# Minibinder mutations against RidA

The target was the bacterial enamine deaminase RidA.

Target sequence: MTNRQSINGPRERHDNPIPNASRVGPLIMSSVVTGINQATRELPDSLEEQITNVYAHIRSDVEAAGATLEDVVKITFWLKDPAAQRHALNAEWLRMFPDPQSRPARHTLTLPSESKGKVQADFVAFVQ

Starting minibinder: NRKPTSDDDYIEYALQAERAKYLALDYARAKFGSDPNEPYVVDYDFDYDFETGELTLYVDAYR

Folding the sequences together gives this model.
Amino acid sequence: MTNRQSINGPRERHDNPIPNASRVGPLIMSSVVTGINQATRELPDSLEEQITNVYAHIRSDVEAAGATLEDVVKITFWLKDPAAQRHALNAEWLRMFPDPQSRPARHTLTLPSESKGKVQADFVAFVQ
Amino acid sequence: NRKPTSDDDYIEYALQAERAKYLALDYARAKFGSDPNEPYVVDYDFDYDFETGELTLYVDAYR
């Protein structure tokens, strides 16, 4: 019996074989979320625009999986220099998760210098 | 046919996946190198076998 669903939603599919997220019953695990502009298929130059796109892609993947942002348990962000850059996540974090009693866990880790882009993310969600 | 709690099965999958994702960057570095002038995207996916409790990590790297 197949328990797993590949989630791509309305975002344009890529040639690679990895879906945007995978759902097994109530559990949703995202693949890597980049800051690519989906319409142009290019990474914008600025960290801030890449962050905006990451948040938009998280919302899109969550909705495509049949969940809501309230189902998100944890978001991991990867930044080239977390100590200097993590504050840049906060404006959209507060907009996306405005209830201080109902926010996902947040980790911020170092994106290696050889990785493309300035920010990436992944998330875990659990639908109840 | 055994019936463990479904939540325990999903919790185990999530725990293994969270540990494994850190290995994806190491695997990509071993395969494609660490030259910042030749950057690439690393992506990862998981396949979890609920009968055996085994997780397989899939890593893709592309420019």
């Amino acid at each position: 019996m197949t328990n797993r669903q590949s989630i791509n939603g309305p975002r344009e599919r890529h040639d690679n074989p990895i879906p945007n997220a995978s759902r097994v019953g109530p559990l949703i695990m995202s693949s890597v979320v980049t800051g690519i502009n989906q319409a142009t298929r290019e990474l914008p130059d600025s960290l801030e625009e890449q962050i905006t796109n990451v948040y938009a892609h998280i919302r899109s993947d969550v909705e495509a999986a049949g969940a809501t942002l309230e189902d998100v348990v944890k978001i991991t962000f990867w930044l080239k220099d977390p100590a200097a850059q993590r504050h840049a996540l906060n404006a959209e974090w507060l907009r996306m998760f405005p209830d201080p009693q109902s926010r996902p866990a947040r980790h911020t880790l170092t994106l290696p210098s050889e990785s493309k882009g300035k920010v990436q993310a992944d998330f875990v969600a659990f639908v109840q | 046919n055994r019936k463990p709690t479904s939540d325990d099965d999903y919790i185990e999958y999530a725990l293994q996946a969270e540990r494994a994702k850190y290995l994806a960057l190491d695997y990509a570095r071993a395969k494609f190198g660490s030259d910042p002038n030749e950057p690439y995207v690393v992506d990862y996916d998981f396949d979890y076998d609920f009968e055996t409790g085994e997780l397989t990590l899939y890593v893709d790297a592309y420019r």

All structures and outcomes here were computed predictions, and none was checked by experiment.

Trial 1. D60->Y changed a residue on the binder's second strand that lay against target I18. The variant scored above the starting design and became the incumbent. The tyrosine reached across target N16, P17 and I18, and binder D43 gained a hydrogen bond to target N16. A broad ring probably covered this partly nonpolar loop better than a short, charged side chain.

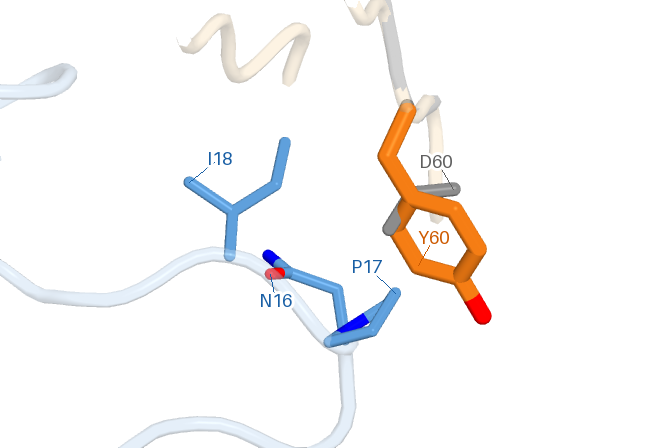
D60->Y beside target N16, P17 and I18, with the old side chain in gray, the new one in orange and target residues in blue. Only one of the repeated predictions is pictured each time, with dashes for its possible hydrogen bonds; a bond that most other predictions lack is treated as absent in the text.

Trial 2. D45->S replaced a first-strand aspartate that rested on target I18 and P19. The modelled interaction got much stronger, and the mutation was kept. Serine only grazed target I18, P19 and S31, while binder Y44 gained a hydrogen bond to target W78 and some packing elsewhere was lost. The likely benefit was removing a charge from a nonpolar patch, where a carboxylate sheds water without finding a partner.

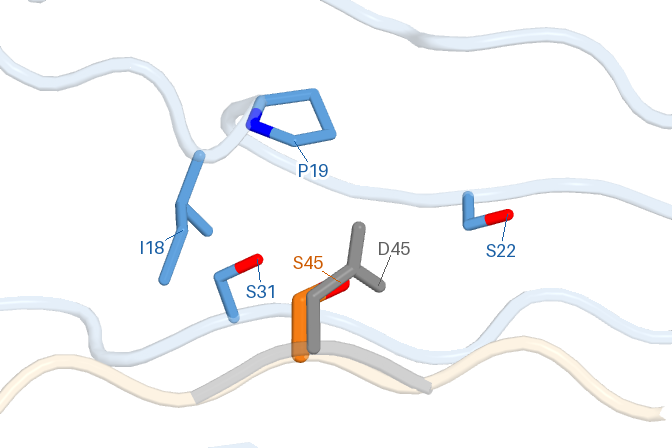
D45->S with target I18, P19, S22 and S31.

Trial 3. Y60->D put aspartate back in place of the ring spanning target N16, P17 and I18. This scored far below the incumbent, so tyrosine stayed. The aspartate reached only I18, suggesting that coverage of the loop still mattered with serine at binder position 45.

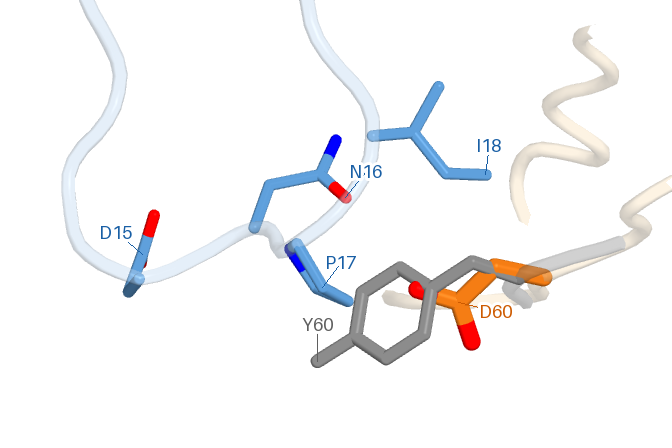
Y60->D beside target D15, N16, P17 and I18.

Trial 4. R29->K, Y58->M and R63->Q were made together. On the binder's helix, R29 had formed a salt bridge with target E114; second-strand Y58 had brushed target I18, and terminal R63 had made a backbone hydrogen bond to target K116. The modelled interaction became much weaker, and the set was dropped. Each new residue made only slight contact, and binder Y40 stopped packing against E114. Losing the polar links to this target loop may have been costly, though no mutation was tested alone.

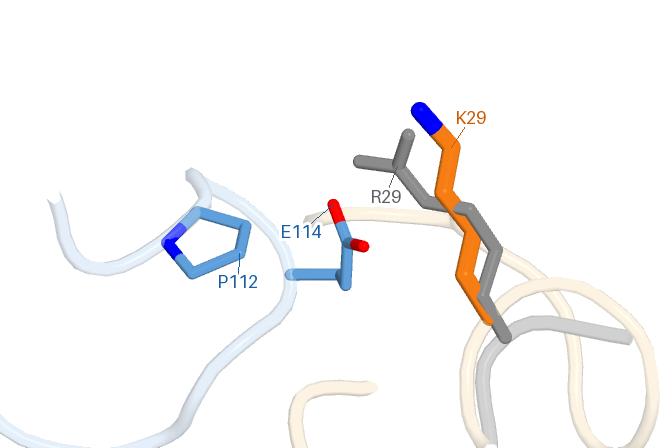
R29->K with target P112 and E114.

Trial 5. F50->K altered a binder loop residue that sat against target T2 and V24. The variant fell far below the incumbent and was discarded. It could not be placed reliably on the target, leaving its contacts unknown. A charged lysine was presumably a poor substitute for a ring covering the nonpolar V24.

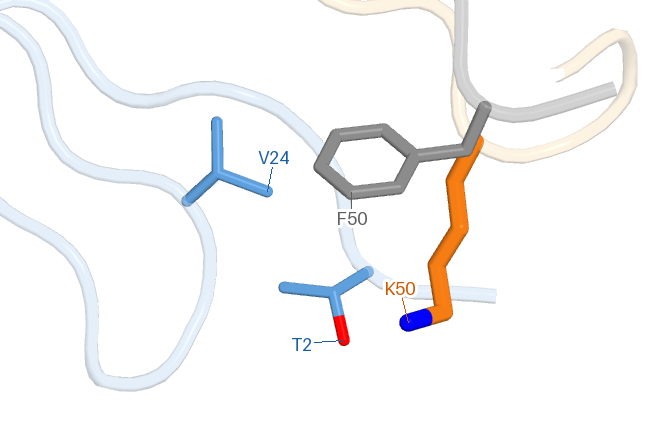
The site of F50->K, with target T2 and V24.

Trial 6. P39->N, Y60->T and Y62->T changed a binder loop and the second strand. P39 had leaned on target K116, Y60 had covered target N16 through I18, and Y62 had lightly touched target N16 and T34. Together they scored far below the incumbent, which was retained. No dependable binding arrangement emerged. Removing the ring at position 60 was a plausible cause given trial 3, but the other mutations could have contributed.

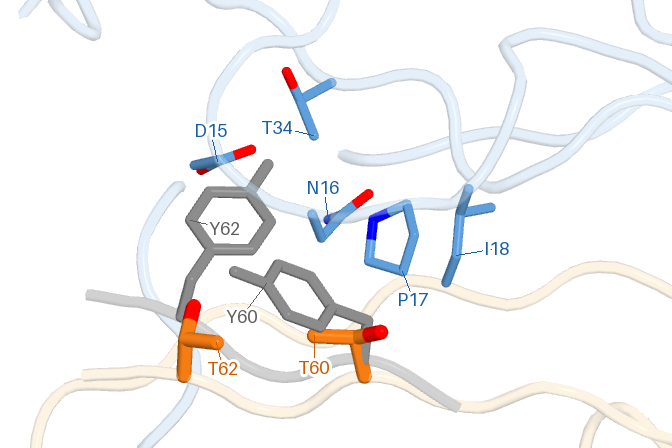
Y60->T and Y62->T near target N16, P17, I18 and T34.

Trial 7. Y10->I replaced a helix residue nestled against target V24, P26, L27 and F126. The modelled interaction weakened sharply, and tyrosine was kept. Isoleucine touched P26 and L27 but missed V24 and F126. Binder A14 gained contact with L27, while binder Y44 and Y60 lost contacts elsewhere. Nonpolar character alone was apparently insufficient for a patch that suited the reach of a ring.

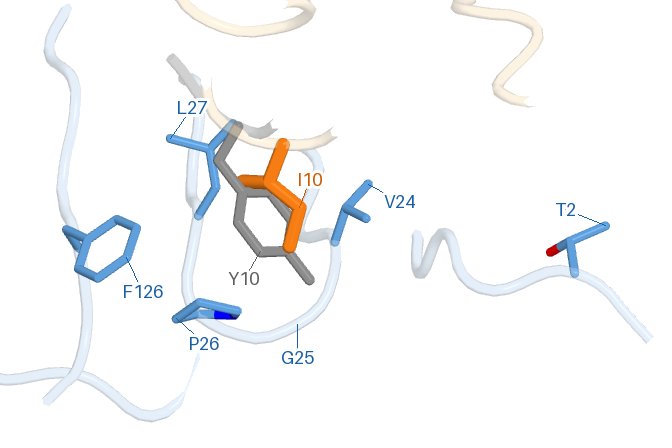
Y10->I among target V24, P26, L27 and F126.

Trial 8. Y40->W enlarged a binder loop residue that lay against target E114 and shared backbone hydrogen bonds with target E114 and K116. It scored far below the incumbent and was not adopted. Tryptophan preserved those bonds and added contact with target S115, but binder Y10 lost target V24, and binder Y44 lost its bond to target W78 and its packing on target D122. Despite some added contacts, the bulkier ring may have shifted the whole binder unfavorably.

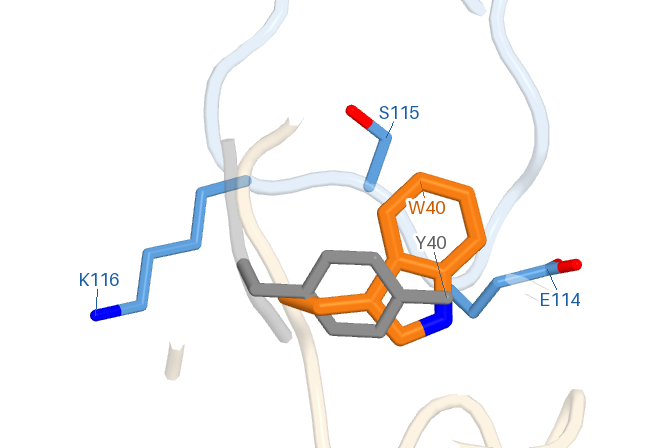
Y40->W with target E114, S115 and K116.

Trial 9. R29->Y, S45->G and Y60->L involved the binder's helix and both strands. R29 had paired with target E114, S45 had skimmed target I18, P19 and S31, and Y60 had covered target N16 through I18. The modelled interaction was much weaker, leaving the incumbent in place. The variant had no trustworthy position on the target. A lost charge pair, a strand loosened by glycine and reduced loop coverage were all possible causes.

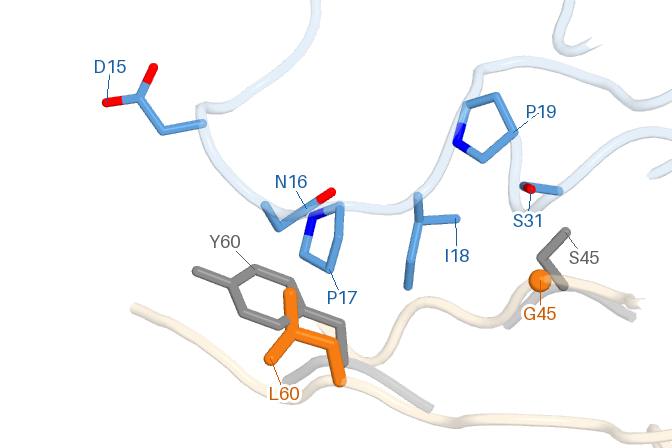
Y60->L and S45->G near target N16, P17, I18, P19 and S31.

Trial 10. K3->E, E38->N and V41->S were combined. Binder loop residues K3 and E38 had made no lasting target contact, while first-strand V41 had rested on target K116. The variant scored above the incumbent, and all three mutations were carried forward. E3 grazed target N3, N38 still lacked a steady partner, and S41 only brushed K116. Binder Y40 gained a hydrogen bond to target E114, and binder D47 packed against target R4. However, binder L25 lost target P112, and binder Y44 lost its bond to target W78 and its packing on target D122. This mixed exchange did not clearly explain the gain.

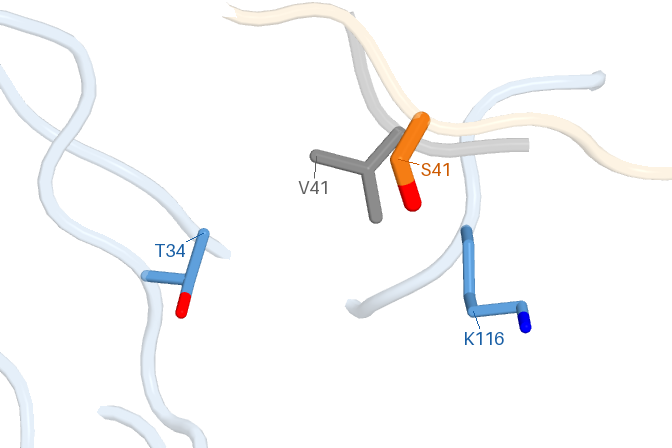
V41->S with target T34 and K116.

Trial 11. D43->Y replaced a first-strand aspartate that touched target I18 and V32 and hydrogen-bonded to target N16 and the V32 backbone. The modelled interaction got much weaker, so aspartate remained. Tyrosine lay against all these residues but made neither hydrogen bond. The site seemed to need a compact polar group, for which extra surface was no substitute.

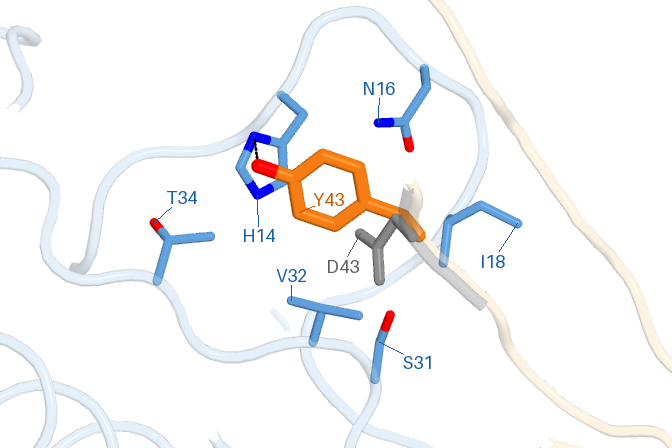
D43->Y among target N16, I18, S31 and V32.

Trial 12. D35->A and Y40->A in a binder loop accompanied Y44->F on the first strand. D35 had grazed target E114, and Y40 had bonded to target E114 and K116. Y44 had touched target V32, with a backbone hydrogen bond to target S31 and a further hydrogen bond to target D122. The combination scored far below the incumbent and was dropped. Its placement was uncertain. Removing the Y40 ring or the Y44 hydroxyl could have mattered, but their effects were not separated.

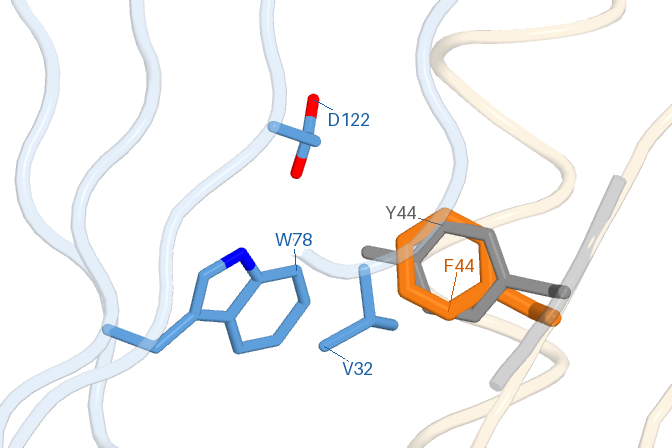
Y44->F with target V32, W78 and D122.

Trial 13. Y60->D was tried on the updated incumbent, where the tyrosine still lay across target N16, P17 and I18. The modelled interaction got weaker, and Y60 was retained. Aspartate made only glancing contact with N16 and I18, although binder Y44 regained packing on target D122. As in trials 1 and 3, the ring appeared to fit this loop better.

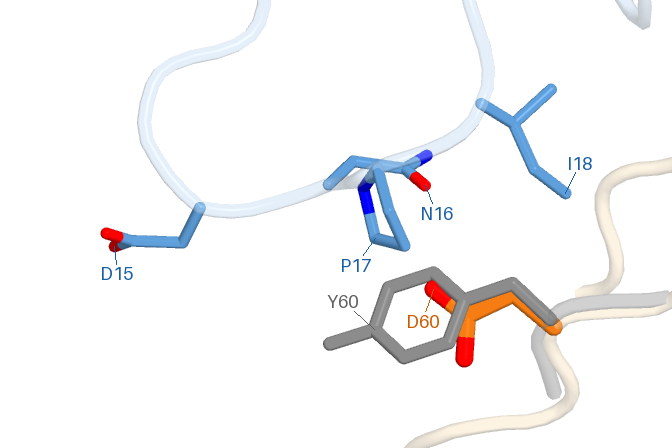
Y60->D against the target stretch from D15 to I18.

Trial 14. K21->D, P39->V and D47->E were introduced together. From the helix, K21 had hydrogen-bonded to target T76, lain against target W78 and formed a salt bridge with target D122. Loop residue P39 had touched target K116, and first-strand D47 had paired with target R4. The result was far below the incumbent and was set aside. No reliable complex was predicted. Placing an acid beside D122 was a likely source of repulsion, though the charge reversal was not isolated.

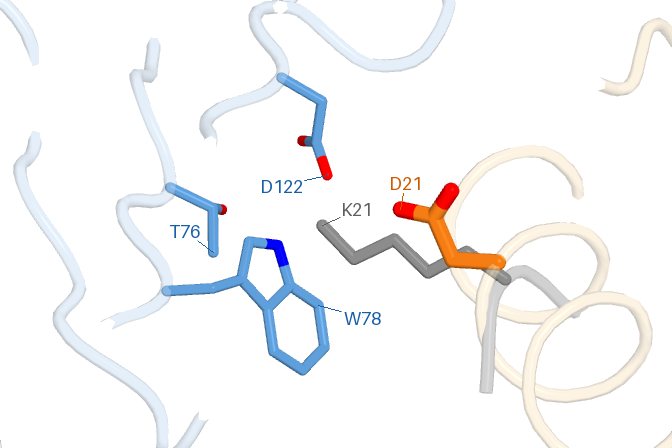
K21->D with target T76, W78 and D122, the variant superimposed on the earlier design's pose.

Trial 15. A17->R lengthened a helix residue that had only just reached target M29. The modelled interaction became far weaker, and alanine stayed. The prediction did not settle on a convincing arrangement. There was probably too little room for a long, charged side chain where the helix faced the target's strands.

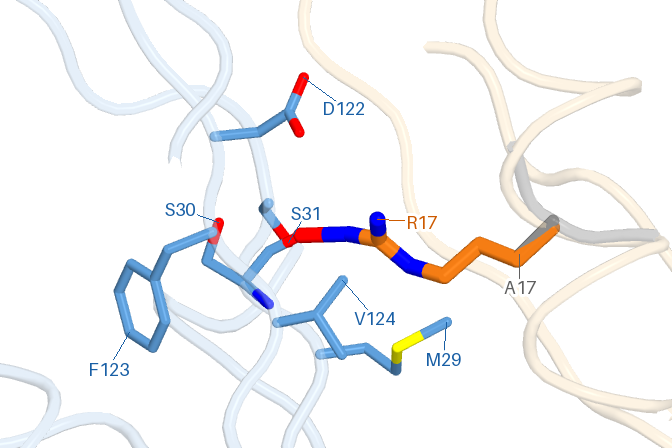
A17->R near target M29, S31, D122 and V124.

Trial 16. N1->Y, D43->F and V59->L changed the binder's amino terminus and both strands. N1 had rested on target T2, D43 had bonded to target N16 and V32, and V59 had brushed target I18. This variant scored far below the incumbent and was not kept. Its contacts could not be assigned with confidence. Phenylalanine could not supply the aspartate's hydrogen bonds, a possible cause consistent with trial 11, but the other mutations might also have hurt.

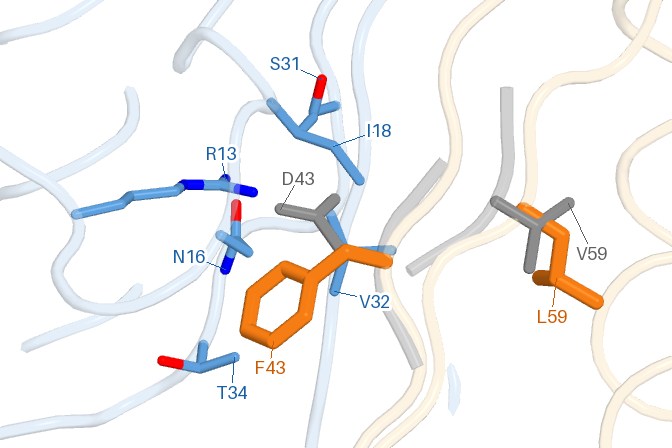
D43->F and V59->L near target N16, I18 and V32.

Trial 17. E3->K restored the original lysine at a binder loop position where glutamate had lightly touched target N3. It scored about level with the incumbent, which kept E3. Lysine found no steady partner, and binder Y44 regained packing on target D122. The gain in trial 10 therefore probably came from E38->N, V41->S or both.

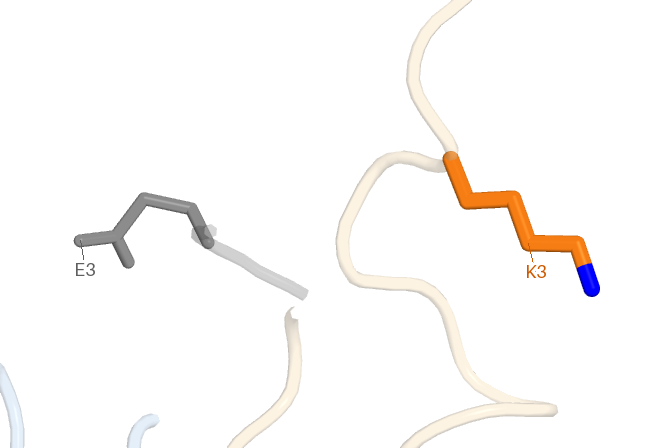
E3->K with the old binder superimposed on the new pose and no target residue near enough to draw.

Trial 18. E3->N placed a neutral amide at the same loop position, again replacing the glutamate that grazed target N3. The modelled interaction was essentially unchanged, and the incumbent stood. The new asparagine hydrogen-bonded to target N3, but such a peripheral bond may have been worth little more than one to water.

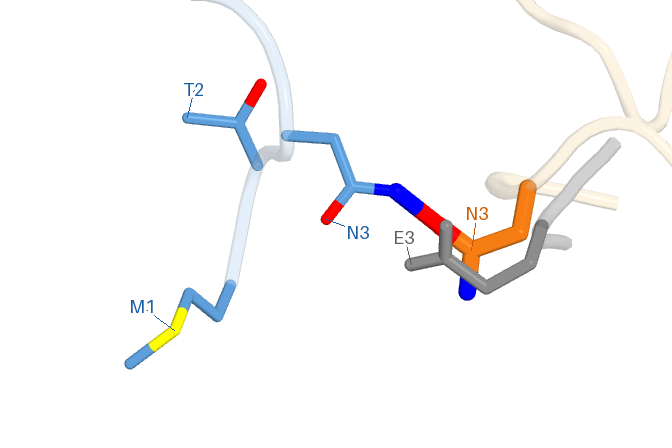
Binder E3->N with target M1, T2 and N3.

Trial 19. F46->W enlarged a first-strand ring that sat against target M29. The variant scored far below the incumbent, so phenylalanine was retained. Tryptophan still touched M29, but binder K21 lost its hydrogen bond to target T76 and its packing on target D122. The added bulk likely disturbed the seating of the neighboring helix.

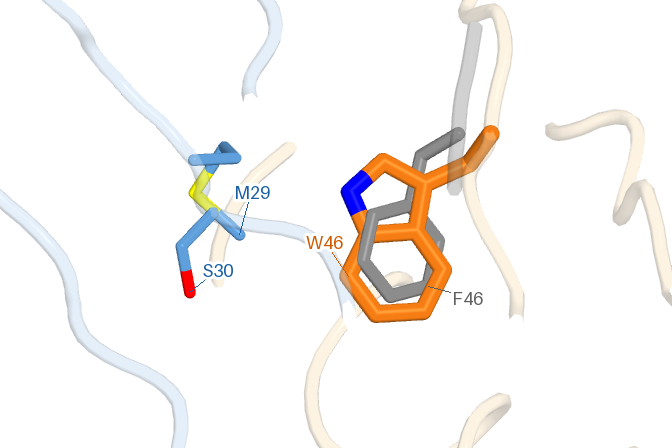
F46->W with target M29 and S30.

The best design overall was the incumbent from trial 10, which carried K3->E, E38->N, V41->S, D45->S and D60->Y. It scored far above the starting design, and its interface was predicted with confidence.

Final sequence: NREPTSDDDYIEYALQAERAKYLALDYARAKFGSDPNNPYSVDYSFDYDFETGELTLYVYAYR

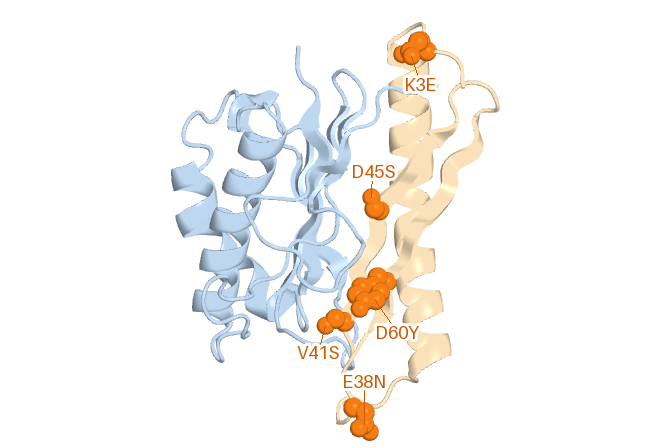
The final complex, with the target in pale blue, the binder in pale orange and side chains that differ from the start as orange spheres.

The predictions favored aromatic side chains fitted to the target's nonpolar patches: binder Y10 on target V24, P26, L27 and F126, binder F46 on target M29, binder F50 on target T2 and V24, and binder Y60 across target N16 through I18. Around target I18, the value of an acid depended on its partners. Aspartate was favored at binder position 43, where it hydrogen-bonded to target N16 and the V32 backbone, whereas small, neutral serine was favored at position 45.

The best model also held salt bridges from binder E18, K21, R29 and D47 to target K74, D122, E114 and R4, respectively. Binder Y40 hydrogen-bonded to target E114 and K116, and binder Y44 to target S31 and D122. These links looked worth preserving, although the evidence came from modelled contacts and combined mutations.

The predictions disfavored tryptophan at binder positions 40 and 46, arginine at 17, a ring at 43, isoleucine at 10, lysine at 50 and aspartate at 45 or 60. Position 3 accepted lysine, glutamate or asparagine about equally. Overall, they favored covering nonpolar surface without crowding it and giving each interface charge a partner.